The target was a DinB-like domain-containing protein: MELLIKELKKLLIGGGAHVGLKDAAADIPFAMLGERPHGLPYSIWQLVEHIRIAQWDMLEFSKDGNHKSPKWPDEYWPEENAPADKNSWDKTLKQIDDDLNEFIELIQKRDLYEPIPHGSGQNILREAFQIADHAAYHIAEIVVIRRLLGIWK

The starting design was an antibody Fv, numbered sequentially along each chain: VH: QVQLQQSGPRLVRPSQTLSLTCAISGDSISKSFIWWSWIRQSPSRGLEWLGRTYARSSLSNEYAVSVKSRITVNPDTSRNQFTLQLNSVTPEDTALYYCARIDVKETAIYIDYWGQGTLVTVSS VL: QSALTQPASVSGSPGQSITISCTGTSSDIGGNDYVTWYQQHPDKAPKVLLYYVSNRPSGVSSRFSGSKSGNTASLTISGLQAEDQADYHCSSVLPGGRFVFGGGTKLTVL

This is the structural model for those sequences.
Amino acid sequence: MELLIKELKKLLIGGGAHVGLKDAAADIPFAMLGERPHGLPYSIWQLVEHIRIAQWDMLEFSKDGNHKSPKWPDEYWPEENAPADKNSWDKTLKQIDDDLNEFIELIQKRDLYEPIPHGSGQNILREAFQIADHAAYHIAEIVVIRRLLGIWK
Amino acid sequence: QVQLQQSGPRLVRPSQTLSLTCAISGDSISKSFIWWSWIRQSPSRGLEWLGRTYARSSLSNEYAVSVKSRITVNPDTSRNQFTLQLNSVTPEDTALYYCARIDVKETAIYIDYWGQGTLVTVSS
Amino acid sequence: QSALTQPASVSGSPGQSITISCTGTSSDIGGNDYVTWYQQHPDKAPKVLLYYVSNRPSGVSSRFSGSKSGNTASLTISGLQAEDQADYHCSSVLPGGRFVFGGGTKLTVL
């Protein structure tokens, strides 16, 4: 159990074999957050906000039987390709970090194998794997966009 | 040091296309974190940003809403220059036109170099 | 796509301090710190005085200072000198990285 929780924390935080979200989203000029090079379907903003919404949804589902998930797929994505202002960008990054820390605390206090009572057989272990897997998938897209824009590293 | 040299006609007839060229010396049009832009100035409207191109590896253009349907900004990496094309001009397009370099960094998004300016008159 | 609002003109005497305002919205001035001030003398291209609200490029006098509160940015010129007589323009950045300028302020030194 202790080793499982340690490995889950590593996956959730990222930065092991590949960059985590903090590094992938660091030091990006505000004015470039809405770029979609070569007709790619998503900007950096859209990907980061999508990560936030999905992570937030899984956290709240794990905590609260009265939580209502957004409508798939449209409500898991922002409509605009860029954040409304610099403060919105900073807030999104902070919210991702705060919600991730809350989820990490939750996995340390809950039985990971016990089904979530209001779910369809999901347990906290499944939610933890999904949060980590989903974030890694979209972090790779963020890095590709930054490479195409010439702003990686 | 970085210099932006403009060229192009100073008199254009209504309904024609206004074309200006900005040649870059002392820098590369493909430099990361740099936008290449056109700005115009008139007594009635002051400074007006028209649009920009980002030529590094991934061409991306953005234009002012007021001219979006009529404007094109094109980089030419082989000649280290970029152009303005403004279609269907009217006398309202009479202005002093500048090309510009925009430094785009986390703490700095501003114009650090300007061309010499080209006064373009649109007259019938 | 205009505009940040600036007073059309301001005046002051040598040695005085003056302030030029630049008012926008929560989408530009209020939404980020990419506020830039340009000084433009007659028949010349503008030159940057301040960027990121208050940063001075190398070679710009410390008499020029900037601040921002809510949706309004301010340029303050202390110890006004005859050479400060010029047009002053503010700019900011809209969502998506589009630039917007103020209407400009003509400073007269009396």

Every structure and every shift in binding described here was computed, not measured.

The first mutant changed light-chain Gly96 to Tyr, in CDR-L3, where the glycine only grazed target Ala31 and Ala82. The prediction classed it as strongly affinity-enhancing, and it replaced the starting design as the reference, the design to build on and compare against. The tyrosine lay against target Gly34, Asn81 and Ala82 and hydrogen-bonded to the Asn81 backbone. It probably helped by filling space that glycine had left empty.

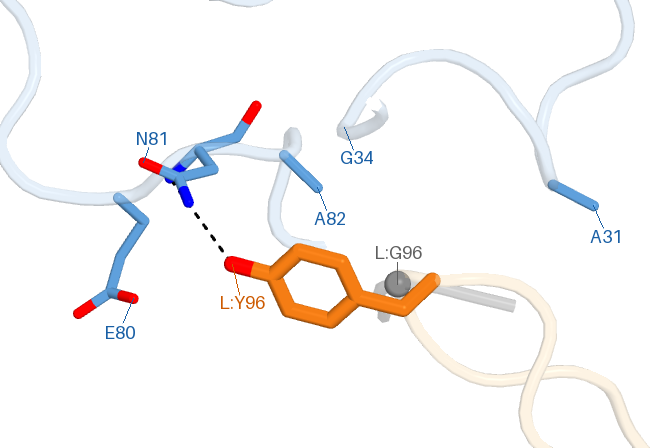
Light-chain Gly96 to Tyr, with the old residue gray, the new one orange, and target residues including Gly34, Asn81 and Ala82 blue. Dashes in these pictures mark polar contacts in a single prediction; the discussion ignores those that don't recur across predictions.

Next came heavy-chain Phe33 to Ile, in CDR-H1, with heavy-chain Leu59 to Ser, in CDR-H2. The phenylalanine had rested on target Pro29 and Ile151, the leucine on target His38. This pair was predicted to impair binding, and the reference stayed. Both smaller side chains made only glancing contact, which suggested lost packing at one site or both.

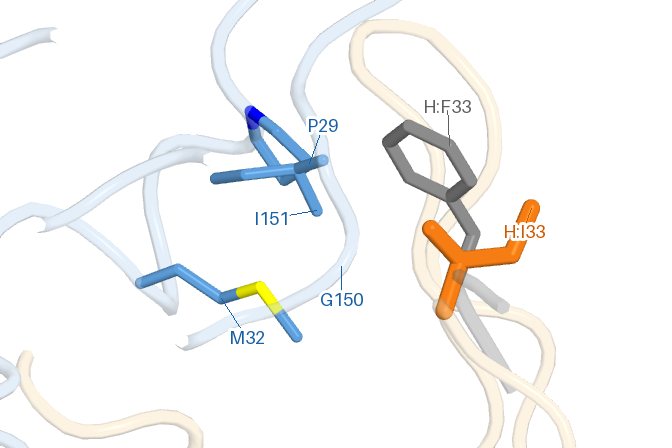
Heavy-chain Phe33 to Ile, beside target Pro29, Met32 and Ile151.

Light-chain Ser26 to His, in CDR-L1, was paired with light-chain Leu94 to Trp, in CDR-L3. The old residues had just brushed target Asp85 and Phe30, respectively. With these changes, predicted binding weakened sharply, and neither was kept. The mutant could not be placed reliably on the target, so there were no contacts to explain why.

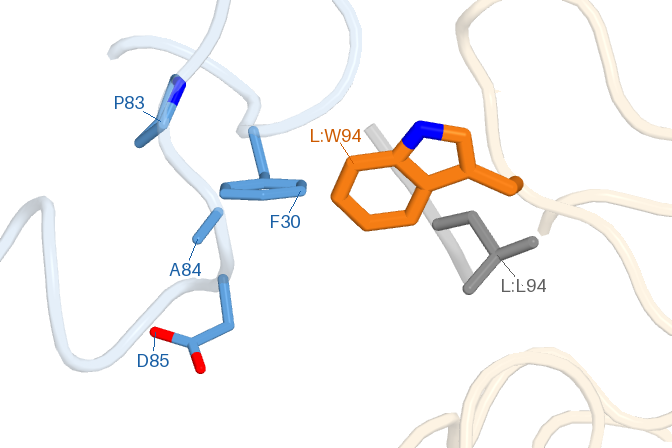
Light-chain Leu94 to Trp, with target Phe30, Pro83 and Asp85.

Back in CDR-H1, heavy-chain Phe33 to Tyr came with heavy-chain Trp35 to Ala. The phenylalanine had covered target Pro29 and Ile151, the tryptophan target Ala31 and Met32. The computed consequence was greatly strengthened binding, and this became the reference. The tyrosine kept the same partners, while the alanine had no lasting contact. CDR-H2 rearranged its contacts too: heavy-chain Ser58 reached target His38 and the Leu148 backbone, heavy-chain Leu59 moved from target His38 to Met32, and heavy-chain Tyr54 lost its hydrogen bond to the target Leu149 backbone. Removing the bulky tryptophan may have let the loops settle, but the two changes were not separated here.

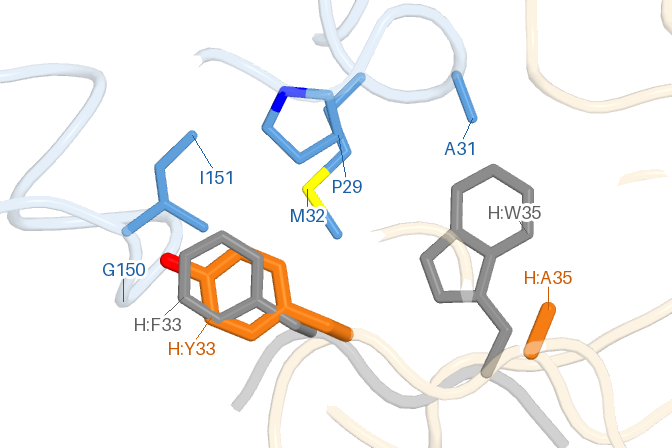
Heavy-chain Phe33 to Tyr and Trp35 to Ala, near target Pro29, Ala31, Met32 and Ile151.

In CDR-L1, a mutant combined light-chain Ser26 to Tyr with light-chain Tyr34 to Leu. The serine had skimmed target Asp85, and the original tyrosine had leaned on target Phe30 and Lys86. The pair was predicted to be affinity-reducing and was dropped. The new tyrosine met target Asp85 and hydrogen-bonded to Asn87, and the leucine kept both old partners. Elsewhere, CDR-H2 gained hydrogen bonds on balance, but heavy-chain Tyr33 came away from target Pro29 and Ile151. That lost packing may have outweighed the gains.

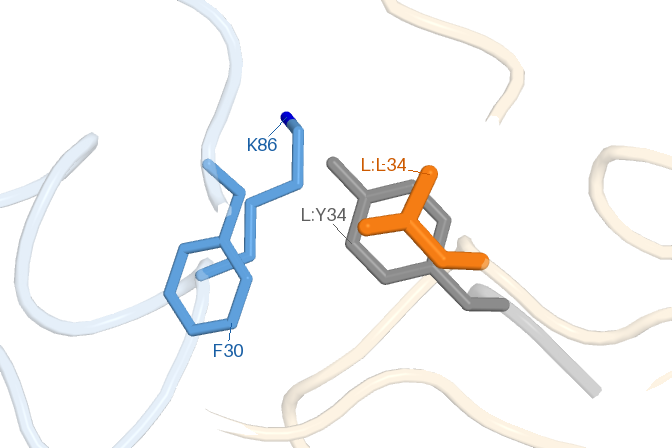
Light-chain Tyr34 to Leu, beside target Phe30 and Lys86.

Heavy-chain Glu106 to Pro altered a CDR-H3 residue that had no consistent contact with the target. According to the prediction, it probably made no difference to binding, so the reference stood. The proline nestled against target Asp27, Ile28 and Pro29, and hydrogen bonds to target Ile151 and Asn87 appeared elsewhere. Why these extra contacts brought no benefit was unclear.

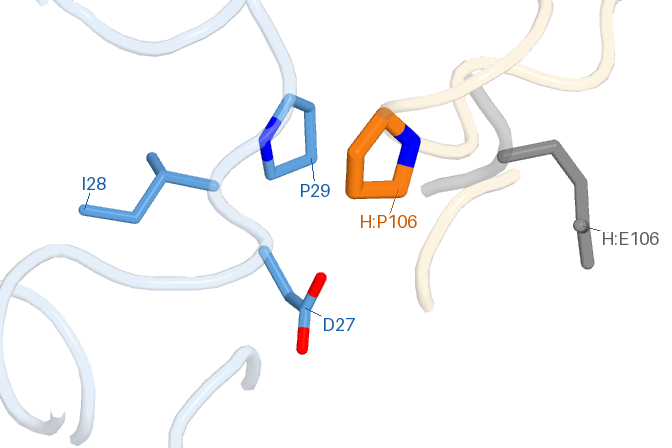
Heavy-chain Glu106 to Pro, near target Asp27, Ile28 and Pro29, with the old binder overlaid on the new pose.

Then came heavy-chain Arg52 to Lys, in CDR-H2, and light-chain Gly31 to Arg, in CDR-L1. The original arginine had formed a salt bridge with target Glu35, and the glycine had made backbone-to-backbone hydrogen bonds with target Lys86 and Asn87. With both changes, modelled binding fell steeply, and the mutant was set aside. Lysine kept the charge but lost the bridge, perhaps for lack of reach. The new arginine lay against target Asp85 and Asn87 without the bond to Lys86, and light-chain Val93 left target Phe30. Either change could have been responsible.

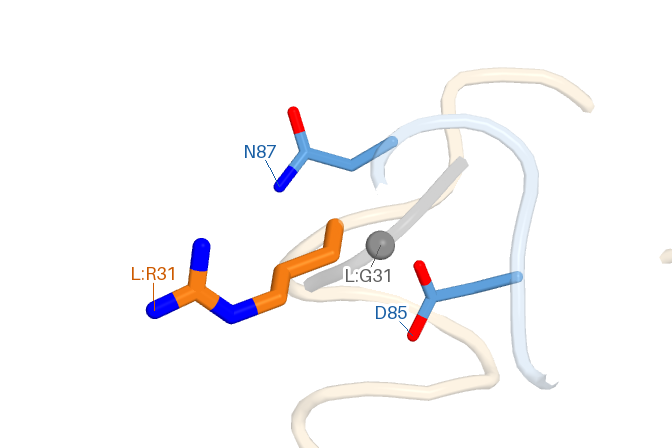
Light-chain Gly31 to Arg, beside target Asp85 and Asn87.

Another mutant joined light-chain Gly31 to Ile with light-chain Tyr34 to Phe. The glycine had bonded to the backbone of target Lys86 and Asn87, and the tyrosine had touched target Phe30 and Lys86. The predicted consequence was much weaker binding, and the reference was unchanged. No dependable pose emerged. A branched side chain might have crowded the close backbone pairing, though that was only a guess.

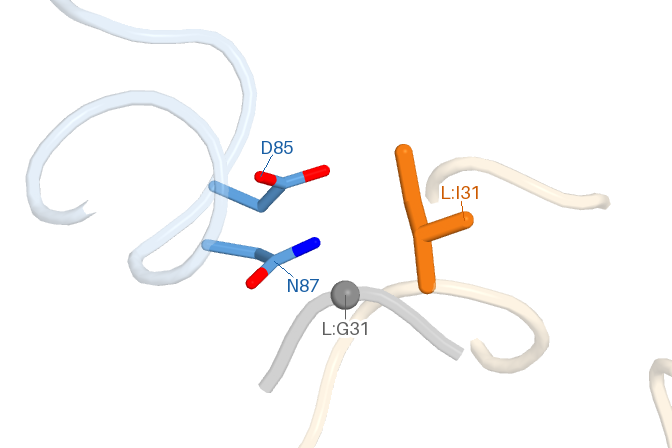
Light-chain Gly31 to Ile, with target Asp85 and Asn87.

Heavy-chain Arg52 to Asn was tried with light-chain Tyr96 to Arg. The old arginine had paired with target Glu35, while the tyrosine had covered target Gly34, Asn81 and Ala82. The computed verdict was strongly affinity-reducing, and both were discarded. The asparagine made no stable contact, the new arginine offered only a hydrogen bond to target Asn81, and heavy-chain Tyr54 slipped off target Met32. Losing a salt bridge and nonpolar packing together was the likely cost.

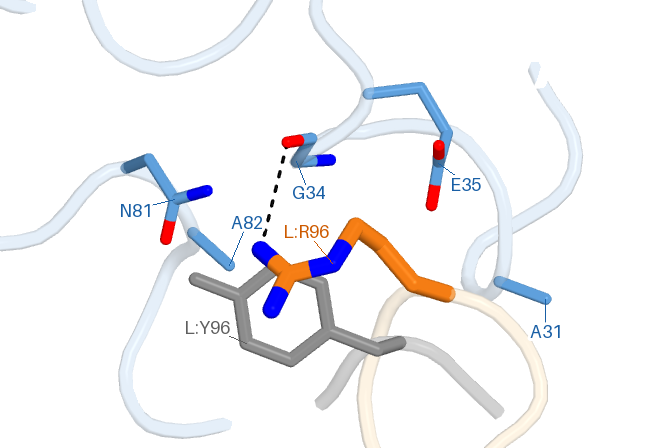
Light-chain Tyr96 to Arg, near target Gly34, Glu35, Asn81 and Ala82.

Heavy-chain Ala35 to Leu and heavy-chain Ile109 to Glu, in CDR-H1 and CDR-H3, replaced two residues that lacked any regular contact with the target. They were predicted to improve binding, and this mutant became the reference. The leucine lightly brushed target Ala31 and Met32, while the glutamate hydrogen-bonded to the backbone of target Phe30 and Ala31. Those residues began a helix, where free backbone NH groups generally suit a carboxylate. Heavy-chain Tyr33 and Tyr54 also gained bonds to the target backbone at Ile151 and Leu149, though heavy-chain Ser58 and Leu59 lost contacts. Capping the helix was a plausible explanation, but neither change was tested alone.

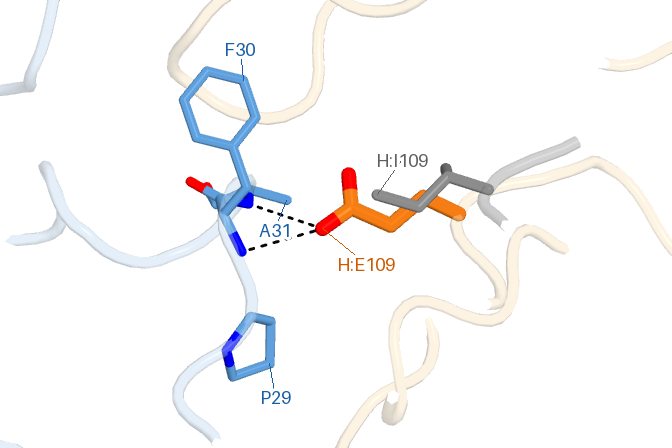
Heavy-chain Ile109 to Glu, beside target Pro29, Phe30 and Ala31.

Light-chain Gly31 to Arg then appeared by itself, at the glycine whose backbone paired with target Lys86 and Asn87. With this single change, predicted binding weakened greatly, so glycine stayed. The arginine touched target Asp85, but the backbone bonds vanished. Light-chain Gly30 also lost its bond to target Asn87, and light-chain Val93 its contact with target Phe30. The loop seemed to need glycine's small size or its backbone freedom to sit so close.

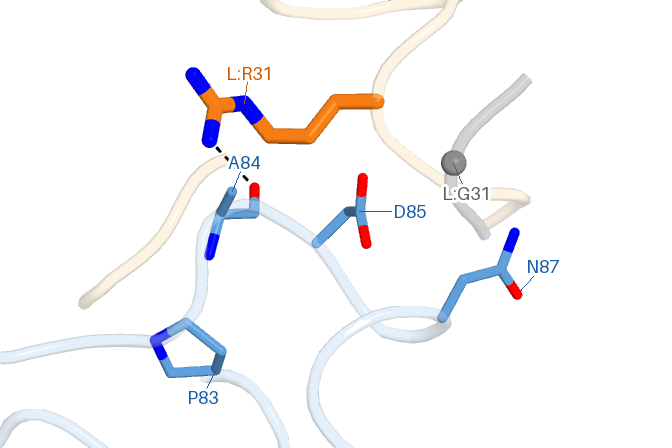
Light-chain Gly31 to Arg, with target Pro83, Ala84, Asp85 and Asn87.

Heavy-chain Ser57 to Arg, in CDR-H2, replaced a residue that scarcely reached target Leu149. The expected consequence was preserved binding, and the change was not adopted. The arginine rested on target Gly150, but a flexible side chain against so small a residue apparently added little.

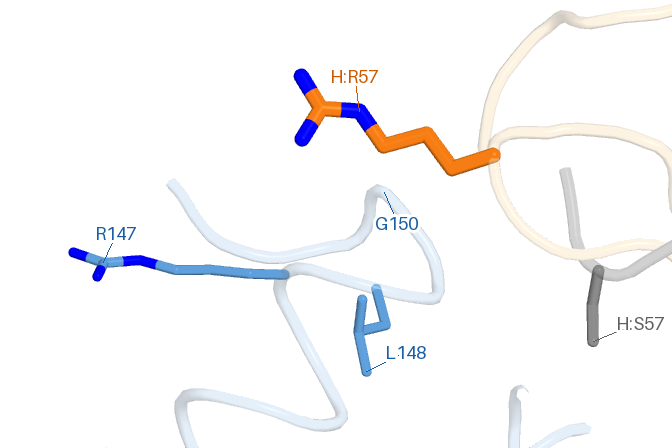
Heavy-chain Ser57 to Arg, near target Arg147, Leu148 and Gly150, with the old binder overlaid on the new pose.

In the same loop, heavy-chain Ser60 to Ala changed a residue that hydrogen-bonded to target Glu35. The prediction rated it affinity-neutral, and the reference kept its serine. Alanine lost the bond, while heavy-chain Leu59 picked up contact with target Leu149. The bond was perhaps worth little because water could replace it, or because heavy-chain Arg52 already engaged that glutamate.

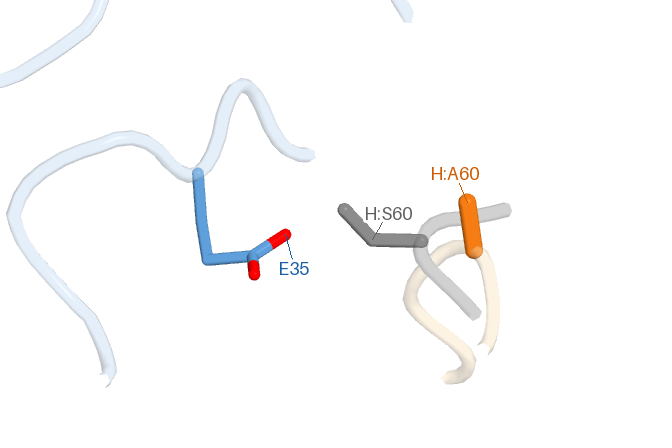
Heavy-chain Ser60 to Ala, beside target Glu35.

Heavy-chain Glu109 to Phe was combined with light-chain Gly31 to Glu. Both old residues had bonded to the target backbone, the glutamate at Phe30 and Ala31, the glycine at Lys86 and Asn87. The pair was predicted to impair binding severely and was rejected. The phenylalanine touched the same residues without hydrogen bonds. The new glutamate bonded to target Asn87, but lost the backbone pairing and brought its negative charge close to target Asp85. Lost bonds and repulsion could both have contributed.

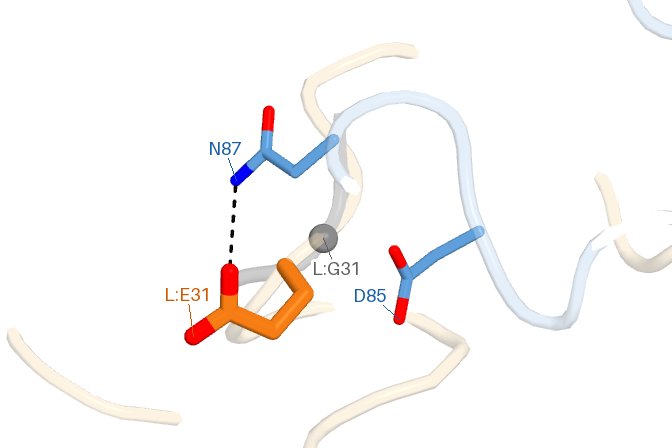
Light-chain Gly31 to Glu, beside target Asp85 and Asn87.

Heavy-chain Tyr33 to Phe took the hydroxyl off a ring that sat on target Pro29 and Ile151 and bonded to the Ile151 backbone. With this change, computed binding held steady, and the reference remained. The ring kept its packing, and CDR-H2 gained contacts with target Leu148 and Leu149. The hydroxyl therefore looked dispensable, hinting that the earlier gain owed more to removing heavy-chain Trp35, although the background had since changed.

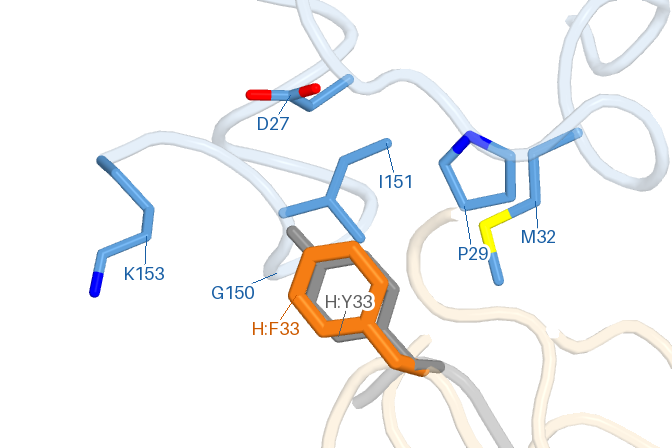
Heavy-chain Tyr33 to Phe, near target Pro29, Gly150 and Ile151.

Heavy-chain Tyr54 to Asn, in CDR-H2, came with light-chain Gly97 to Ala, in CDR-L3. The tyrosine had lain against target Met32 and bonded to the Leu149 backbone, while the glycine had only grazed target Ala31. The predicted consequence was greatly weakened binding, and neither change was kept. No trustworthy pose was found, so the cause remained open: the missing ring, the added methyl group or both could have mattered.

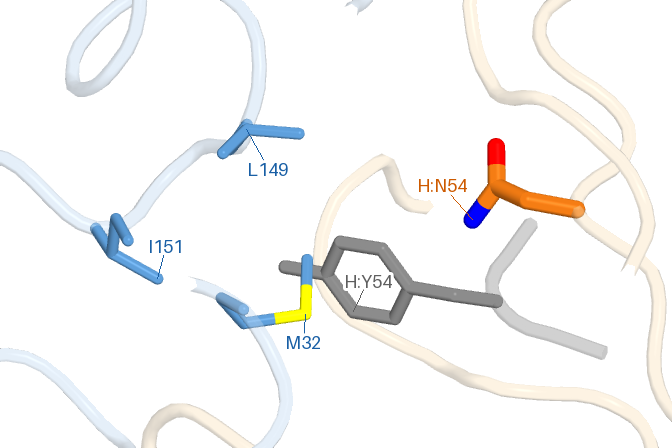
Heavy-chain Tyr54 to Asn, with target Met32, Leu149 and Ile151.

Heavy-chain Tyr33 to Phe was also paired with light-chain Tyr96 to Leu. The first tyrosine had contacted target Pro29 and Ile151, the second target Gly34, Asn81 and Ala82. The pair was modelled as roughly affinity-neutral, and neither change was carried forward. Phenylalanine again kept the packing, and leucine held target Gly34 and Ala82 while giving up Asn81. Nonpolar bulk thus seemed sufficient at light-chain position 96, even without a ring.

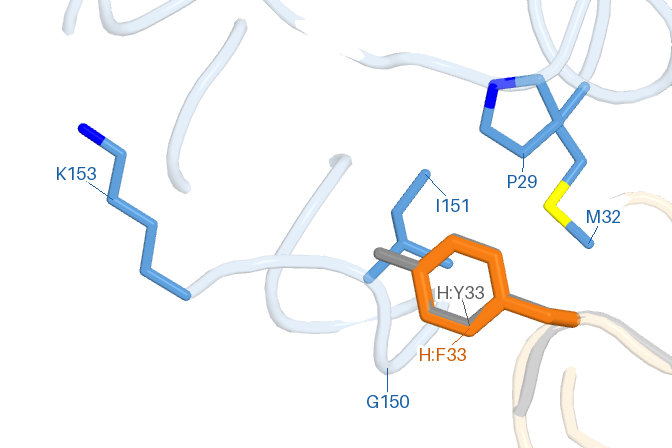
Heavy-chain Tyr33 to Phe, beside target Pro29, Met32 and Ile151.

The best design overall carried light-chain Tyr96 with heavy-chain Tyr33, Leu35 and Glu109, and was predicted to bind far better than the starting design, through a confidently modelled interface. Its sequence was: VH: QVQLQQSGPRLVRPSQTLSLTCAISGDSISKSYILWSWIRQSPSRGLEWLGRTYARSSLSNEYAVSVKSRITVNPDTSRNQFTLQLNSVTPEDTALYYCARIDVKETAEYIDYWGQGTLVTVSS VL: QSALTQPASVSGSPGQSITISCTGTSSDIGGNDYVTWYQQHPDKAPKVLLYYVSNRPSGVSSRFSGSKSGNTASLTISGLQAEDQADYHCSSVLPYGRFVFGGGTKLTVL

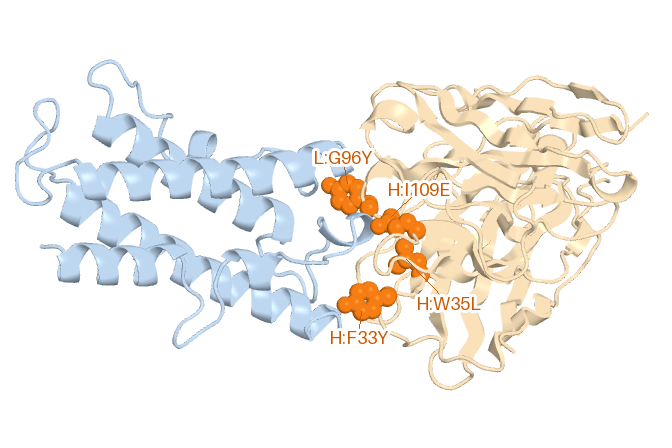
The whole final complex, with the target pale blue, the binder pale orange, and side chains that differed from the start as orange spheres.

Taken together, the predictions favored a binder that met the target's exposed backbone and covered the nonpolar patches beside it. In the light chain, they favored glycine at position 31, paired with the backbone of target Lys86 and Asn87, and a bulky, largely nonpolar residue such as tyrosine or leucine at position 96, against target Gly34 and Ala82. In the heavy chain, they favored an aromatic ring at 33 over target Pro29 and Ile151, arginine at 52 for target Glu35, tyrosine at 54 by target Met32 and Leu149, and glutamate at 109 facing the backbone of target Phe30 and Ala31. Those heavy-chain preferences rested mostly on paired changes and were less certain.

The clearest thing to avoid was replacing light-chain Gly31, since every mutant with arginine, isoleucine or glutamate there was predicted to bind far worse. More tentatively, the predictions argued against tryptophan at heavy-chain position 35 or light-chain position 94, and against arginine at light-chain position 96. Extra contacts at heavy-chain positions 57 and 106 brought no predicted gain, and the hydroxyls of heavy-chain Tyr33 and Ser60 appeared optional.